Client: The target is bacterial 6-carboxy-5,6,7,8-tetrahydropterin synthase.

Target sequence: MPYELKIETAFAAAHNLLNYCGQCENLHGHNWKIEIYVQGSELDKSGMLIDFKILKDHTNTILDVLDHTYLNELPIFTDKSPSSELIAEYIFIELEKMLSELPVQVKKIVAWESEKAAASFFR

Starting nanobody: QVQLQESGGGLVQAGGSLRLSCAASGNTSGIDSMGWYRQAPGKEREFVAGIRGDRTIYADSVKGRFTISRDNAKNTVYLQMNSLKPEDTAVYYCAALDRSLFESYWGQGTQVTVSS

Modelled complex:
């Protein structure tokens, strides 16, 4: 697909990864940097794949669920460790639903848990 | 544009207290959340505390000792730091986020040094 758009944003939350150590871990607060990539082949009448304002508004709706929460307490992570991988997957799937009526595909979500470590989700 | 000004850092003995302040100025009407981060020498910047509306979150290492609060009328966030430990020694950064504009803002940092 010849066109790709990228936006970057962030949210802050706390989580623990119980299965990572085989026992209960302390909660860790993070500022996740989120990169969102969308792609497509068809531009609208104004020459845009999607208006950045619309993409940002949908992204913010999704992140409002996560932002400033204890992720382990959210129903969307019931019986799951809210790892950076699962955070990226959640954002991907929810954004995919919101864009389903547009000729635009979610290409990849990247969740940076630190300056040096990120997880991605893509199909 | 938003500018953040931190104050209240300094040298304190273990067990003591400090109160950090961060005042936001400029076009502040879109700021959604504010928070505190810290970076010790040789470590990555880490989250300390954040506030968004009625939601507050704390890193586990500071929970119960630090309290974040916000004065919306002054666009100022505070970090009350009690029972300070040498491991709390770091540069403390204020951050603010306007997610509607996808803009984040950072202060220059204030040094907190906790001696044993």
């Amino acid at each position: 697909m010849p066109y790709e758009l990228k936006i970057e944003t962030a949210f802050a939350a706390a989580h623990n990864l119980l299965n990572y150590c085989g026992q209960c871990e302390n909660l860790h607060g993070h500022n996740w940097k989120i990169e969102i990539y969308v792609q497509g082949s068809e531009l609208d009448k104004s020459g845009m794949l999607i208006d950045f304002k619309i993409l940002k508004d949908h992204t913010n709706t999704i992140l409002d669920v996560l932002d400033h929460t204890y992720l382990n307490e959210l129903p969307i992570f019931t019986d799951k460790s809210p790892s950076s991988e699962l955070i990226a997957e959640y954002i991907f799937i929810e954004l995919e639903k919101m864009l389903s009526e547009l000729p635009v595909q979610v290409k990849k979500i990247v969740a940076w848990e630190s300056e040096k470590a990120a997880a991605s989700f893509f199909r | 544009q938003v500018q953040l000004q931190e104050s209240g850092g300094g040298l304190v003995q273990a067990g003591g207290s400090l109160r950090l302040s961060c005042a936001a100025s400029g076009n502040t009407s879109g700021i959604d959340s504010m928070g505190w981060y810290r970076q010790a020498p040789g470590k990555e910047r880490e989250f300390v505390a954040g506030i968004r509306g009625d939601r507050t979150i704390y890193a586990d290492s500071v929970k119960g000792r630090f309290t974040i609060s916000r004065d919306n009328a002054k666009n100022t966030v505070y970090l009350q730091m009690n029972s300070l430990k040498p491991e709390d020694t770091a540069v403390y950064y204020c951050a603010a986020l306007d997610r509607s504009l996808f803009e984040s803002y950072w202060g220059q940092g204030t040094q907190v040094t906790v001696s044993s």

Consultant: None of these binders has been made or tested; structures and outcomes alike are predictions.

Client: What happens to binding if the nanobody takes Leu97 to Lys and Ser104 to Asp?

Consultant: Predicted binding increases, so both swaps carry forward. In the binder's CDR3 loop, position 97 still only grazes target Ala10, and 104 has no lasting contact either way. Binder Arg99 gains a hydrogen bond to Ala10's backbone, so the benefit may be indirect, and neither swap can take sole credit.

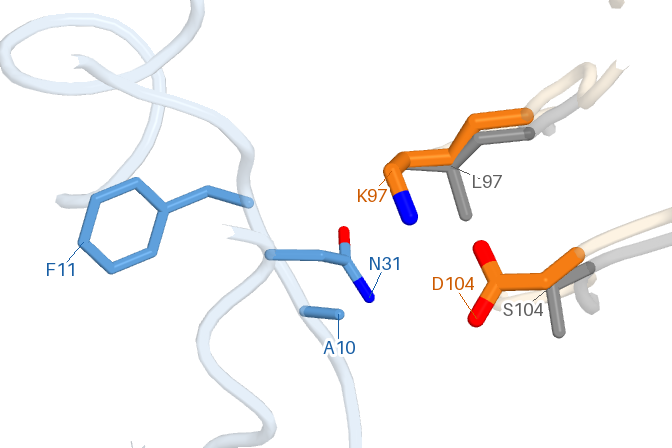
Leu97 to Lys and Ser104 to Asp, with old side chains gray, new ones orange, and target Ala10, Phe11 and Asn31 blue. Each close-up shows one of several predicted models, with close polar atoms joined by dashes; the text goes by what most predictions agree on, which may be fewer bonds.

Client: How would you categorise Arg55 to Tyr with Lys97 to Asn?

Consultant: Strongly affinity-reducing, by prediction. Arg55, in CDR2, hydrogen-bonds to the backbone of target Asp64 and Asp67 and rests against His68 and Thr69. Tyrosine may be unable to reproduce those bonds, but the variant has no reliable placement, and position 97 changes too.

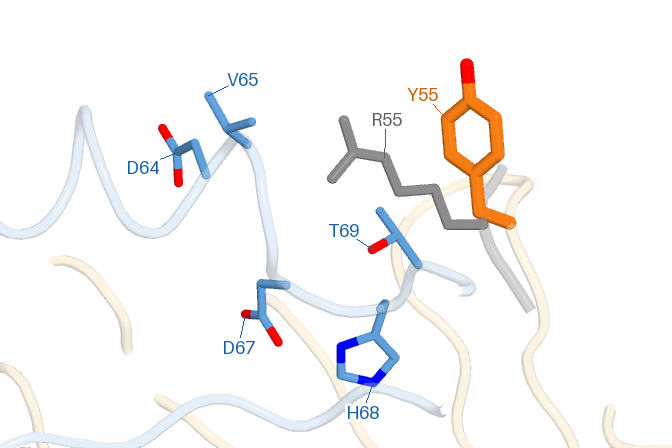
Arg55 to Tyr, overlaid on the earlier pose, with target Asp64, Asp67, His68 and Thr69.

Client: What is the expected effect of Arg52 to Thr?

Consultant: It is expected to diminish binding. This CDR2 arginine forms salt bridges with target Asp64 and Asp67, whereas threonine keeps only the contact with His68. A short, neutral side chain probably cannot serve this acidic patch. Binder Arg99 also loses its bond to target Ala10.

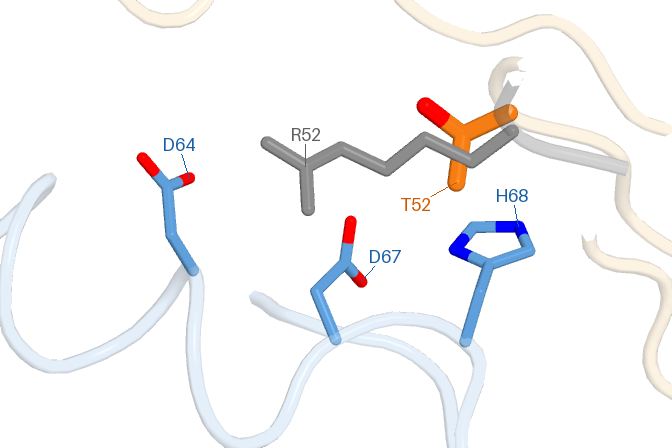
Arg52 to Thr, with target Asp64, Asp67 and His68.

Client: Which way do Lys97 to Ser and Arg99 to Leu shift affinity?

Consultant: Sharply downward, in the prediction. Arg99 hydrogen-bonds to target Ala10 and Asn60 and pairs with Asp67. Leucine has no charge or side-chain donors, a plausible cause, though the double variant yields no dependable structure to confirm it.

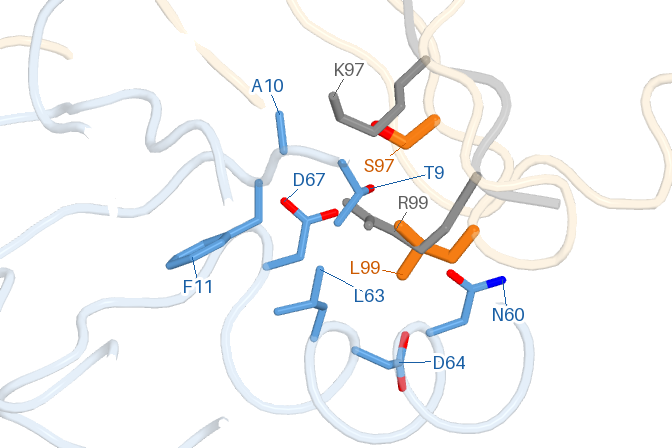
Arg99 to Leu and Lys97 to Ser, with target Ala10, Asn60, Leu63 and Asp67.

Client: How does Arg99 to Leu with Phe102 to Tyr compare with the best design so far?

Consultant: Its predicted affinity falls far short. Leu99 holds on to target Asn60 but gives up arginine's contacts with Ala10, Leu63 and Asp67. Tyr102, also in CDR3, keeps most of phenylalanine's packing, loses target Thr59 and bonds to Glu8's backbone. I suspect the missing arginine, though neither swap is isolated.

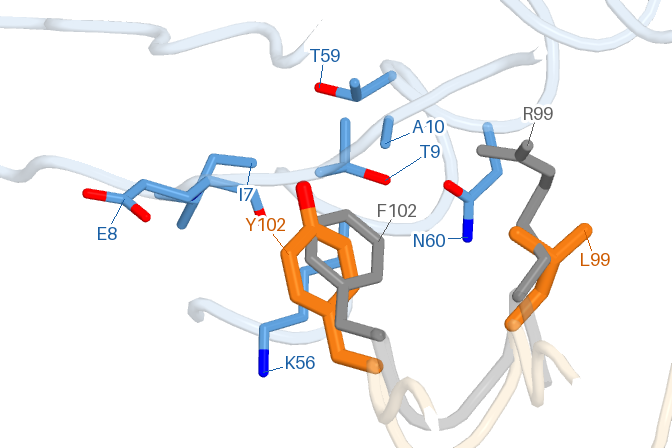
Phe102 to Tyr and Arg99 to Leu, with target Ile7 through Ala10, Lys56 and Asn60.

Client: What happens with Arg52 to His and Ile57 to Thr?

Consultant: Computed binding decreases greatly, and no credible pose emerges. Ile57, in CDR2, lies against target Ala12, Ala13 and His68 through Tyr70. Threonine offers less nonpolar surface there, while the mostly neutral histidine probably cannot replace Arg52's salt bridges.

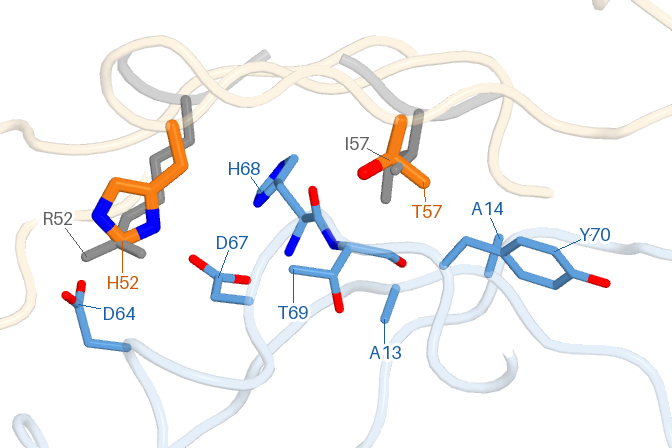
Ile57 to Thr and Arg52 to His, with target Ala13, Asp64, Asp67 and His68.

Client: How would you class Arg52 to Tyr with Phe102 to Met?

Consultant: As heavily affinity-reducing in the model. The pair removes a charge facing target Asp64 and Asp67 and a ring lying on Ile7 through Thr9, Lys56 and Thr59. Either loss could matter; the new contacts are too uncertain to read.

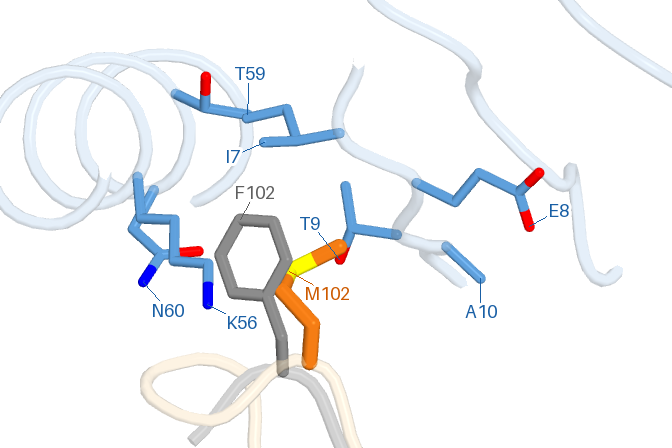
Phe102 to Met, overlaid on the earlier pose, with target Ile7, Thr9, Lys56 and Thr59.

Client: What should I expect from Thr56 to Asp and Tyr58 to Ser?

Consultant: Essentially no effect on predicted binding, and neither CDR2 swap is kept. Position 56 skims target Tyr70 before and after. Ser58 loses a backbone hydrogen bond to Tyr70 and only brushes it and Gly29, suggesting that bond matters little.

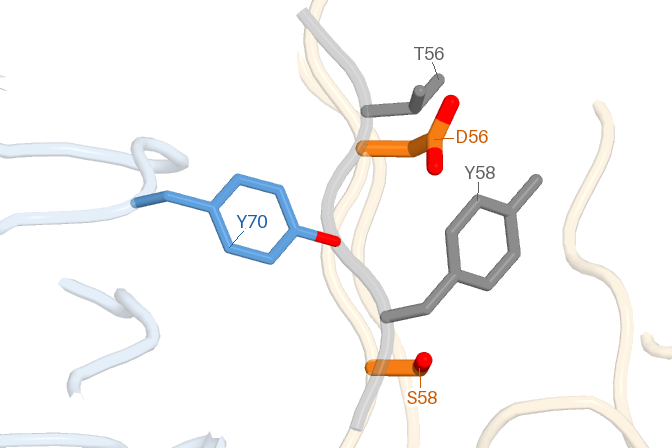
Tyr58 to Ser and Thr56 to Asp, with target Tyr70.

Client: In which direction does Phe102 to His move affinity?

Consultant: Downward; modelled affinity drops. Histidine gains hydrogen bonds to target Thr9 and Asn60 but loses packing against Ile7, Glu8 and Thr59. Broad coverage between strand and helix seems worth more here than those polar bonds.

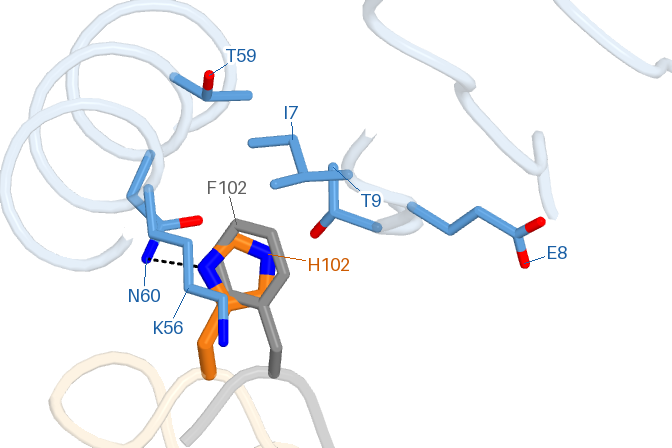
Phe102 to His, with target Ile7, Glu8, Thr9, Thr59 and Asn60.

Client: How does Gly50 to Ser measure up?

Consultant: It outperforms the best design so far in predicted affinity and is kept. Glycine at this CDR2 position hardly reaches target His68, while serine sits against it and forms a hydrogen bond, probably filling a small gap. Elsewhere, binder Glu44 gains a salt bridge with target Lys116, and binder Ile57 reaches target Ala14.

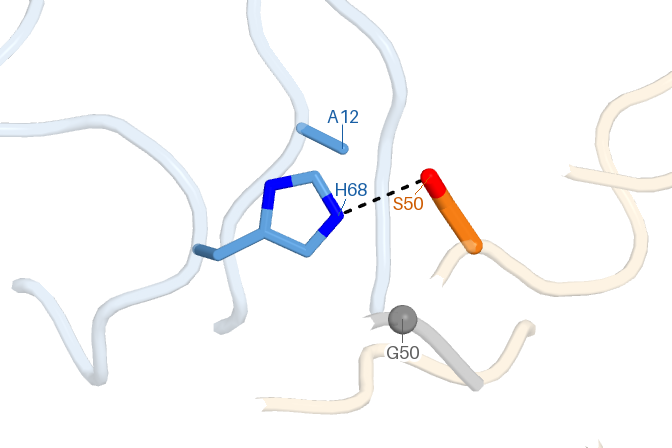
Gly50 to Ser, with target Ala12 and His68.

Client: What happens if this round brings Ser50 to Arg and Arg52 to Leu?

Consultant: Predicted binding decreases steeply, leaving no trustworthy pose. Arginine may be too large for serine's place beside target His68, and leucine cannot form salt bridges with Asp64 or Asp67.

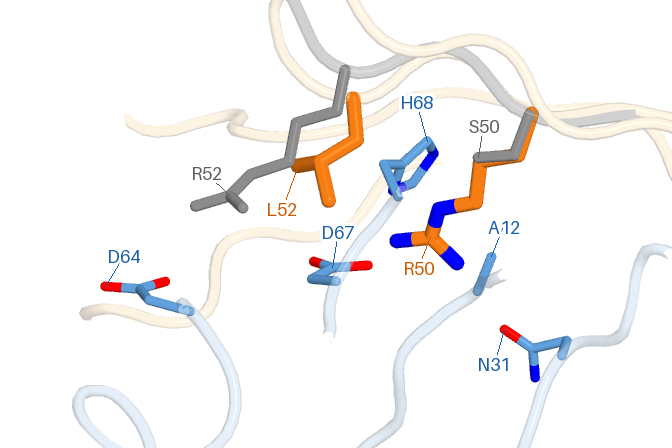
Arg52 to Leu and Ser50 to Arg, overlaid on the earlier pose, with target Asp64, Asp67 and His68.

Client: Which category fits Ser33 to Asp with Lys97 to Ser?

Consultant: Affinity-reducing, as computed. In CDR1, Asp33 meets target His68 more fully than serine does, but brings a negative charge near Asp67. Ser97 loses lysine's contact with target Ala10. Repulsion and lost packing may both contribute.

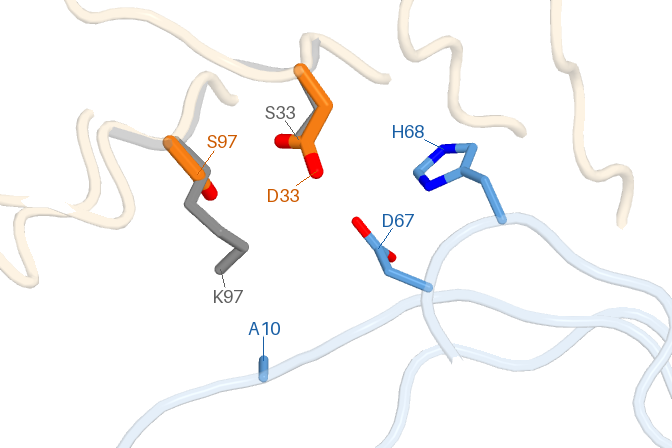
Ser33 to Asp and Lys97 to Ser, with target Ala10, Asp67 and His68.

Client: What effect is expected from Ala59 to Ile and Phe102 to Trp?

Consultant: They are expected to enhance binding, and both carry forward. Tryptophan retains phenylalanine's packing and adds a hydrogen bond to target Glu8's backbone, combining a broad ring with a donor. Binder position 59 only grazes target Gly29 either way. That points toward Trp102 without isolating it, and the gain comes despite binder Arg99 losing a salt bridge with target Asp64.

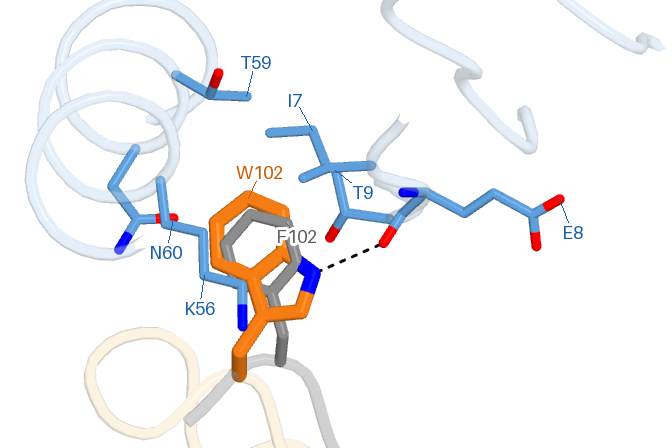
Phe102 to Trp, with target Ile7, Glu8, Thr9, Lys56, Thr59 and Asn60.

Client: Where do Ser33 to His and Ile57 to Thr send affinity?

Consultant: Far downward, by prediction. Thr57 keeps target Ala12, Ala13 and Gly29 but loses Ala14 and His68. Binder His33 now leans on His68, while binder Ser50 stops packing there. The smaller residue at 57, crowding from 33, or both could be responsible.

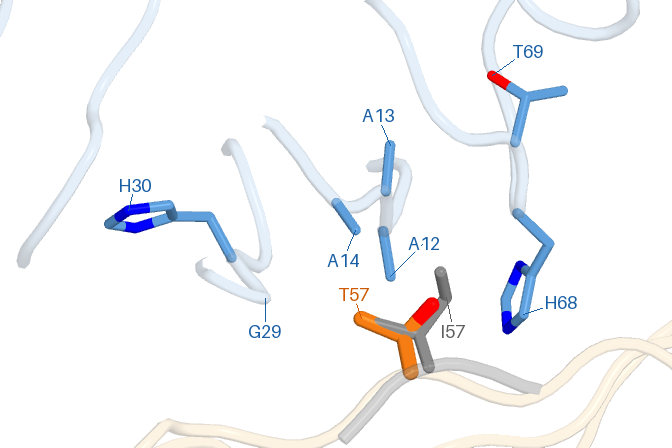
Ile57 to Thr, with target Ala12, Ala13, Ala14, Gly29 and His68.

Client: How does Ser50 to Tyr with Lys97 to Ile compare?

Consultant: Its modelled binding falls far short of the best design so far, with no settled placement. Tyrosine may overfill the space beside target His68. Lys97 only brushes target Thr9 and Ala10, but its replacement cannot be ruled out as a cause.

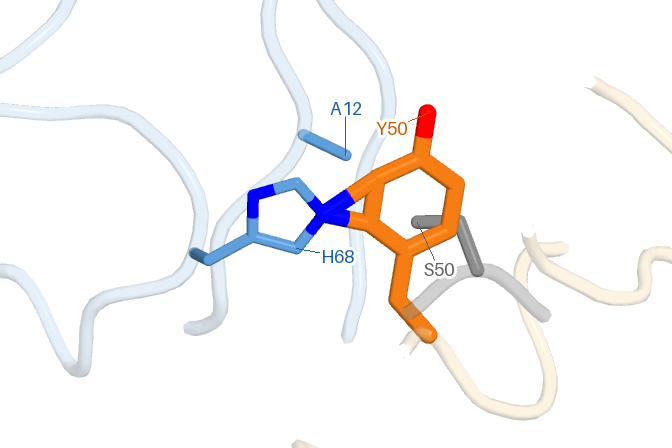
Ser50 to Tyr, overlaid on the earlier pose, with target Ala12 and His68.

Client: What do Arg52 to Met and Ile57 to Arg do to binding?

Consultant: Computed binding decreases sharply. Methionine cannot keep the salt bridge with target Asp64, and arginine brings length and charge where isoleucine fits against Ala12 through Ala14. Without a reliable pose, both explanations remain inferences.

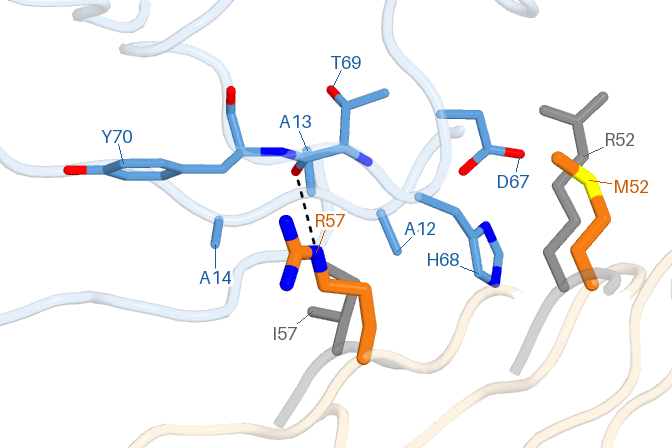
Ile57 to Arg and Arg52 to Met, with target Ala12 through Ala14, Asp67 and His68.

Client: Which design is best overall?

Consultant: The one combining Gly50 to Ser, Ala59 to Ile, Leu97 to Lys, Phe102 to Trp and Ser104 to Asp. It is predicted to bind far better than the start, with a confidently modelled interface.

Its sequence: QVQLQESGGGLVQAGGSLRLSCAASGNTSGIDSMGWYRQAPGKEREFVASIRGDRTIYIDSVKGRFTISRDNAKNTVYLQMNSLKPEDTAVYYCAAKDRSLWEDYWGQGTQVTVSS

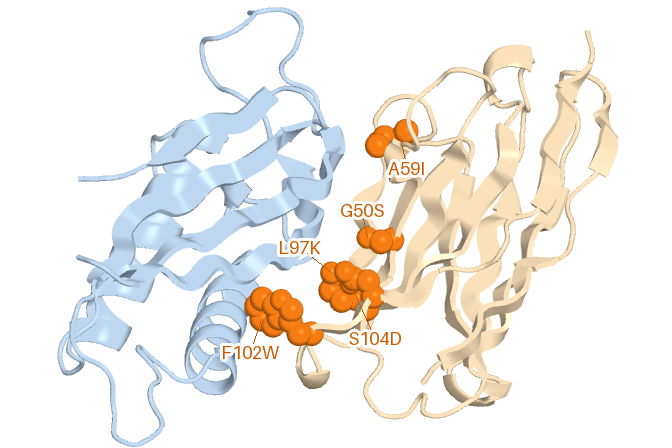
The final complex, with the target pale blue, the binder pale orange and side chains that differ from the start as orange spheres.

Client: What does this target want from a binder?

Consultant: The predictions favor arginines at binder positions 52 and 99, facing target Asp64 and Asp67. They favor a large aromatic at 102, with tryptophan spanning the target's strand and helix and bonding to Glu8. Around target His68, they prefer a small hydrogen-bonding residue at binder position 50 and a nonpolar isoleucine at 57, which also covers target Ala12 through Ala14. Binder Arg55 and Lys97 seem worth retaining, though the evidence for them, as for 57 and 99, comes from paired swaps. Framework Tyr37 and Phe47 also contact the target but are never varied.

On the binder, the predictions argue against removing those arginines, or placing bulk at 50, polar residues at 57, histidine at 102, or an acid at 33 next to the target's acidic patch.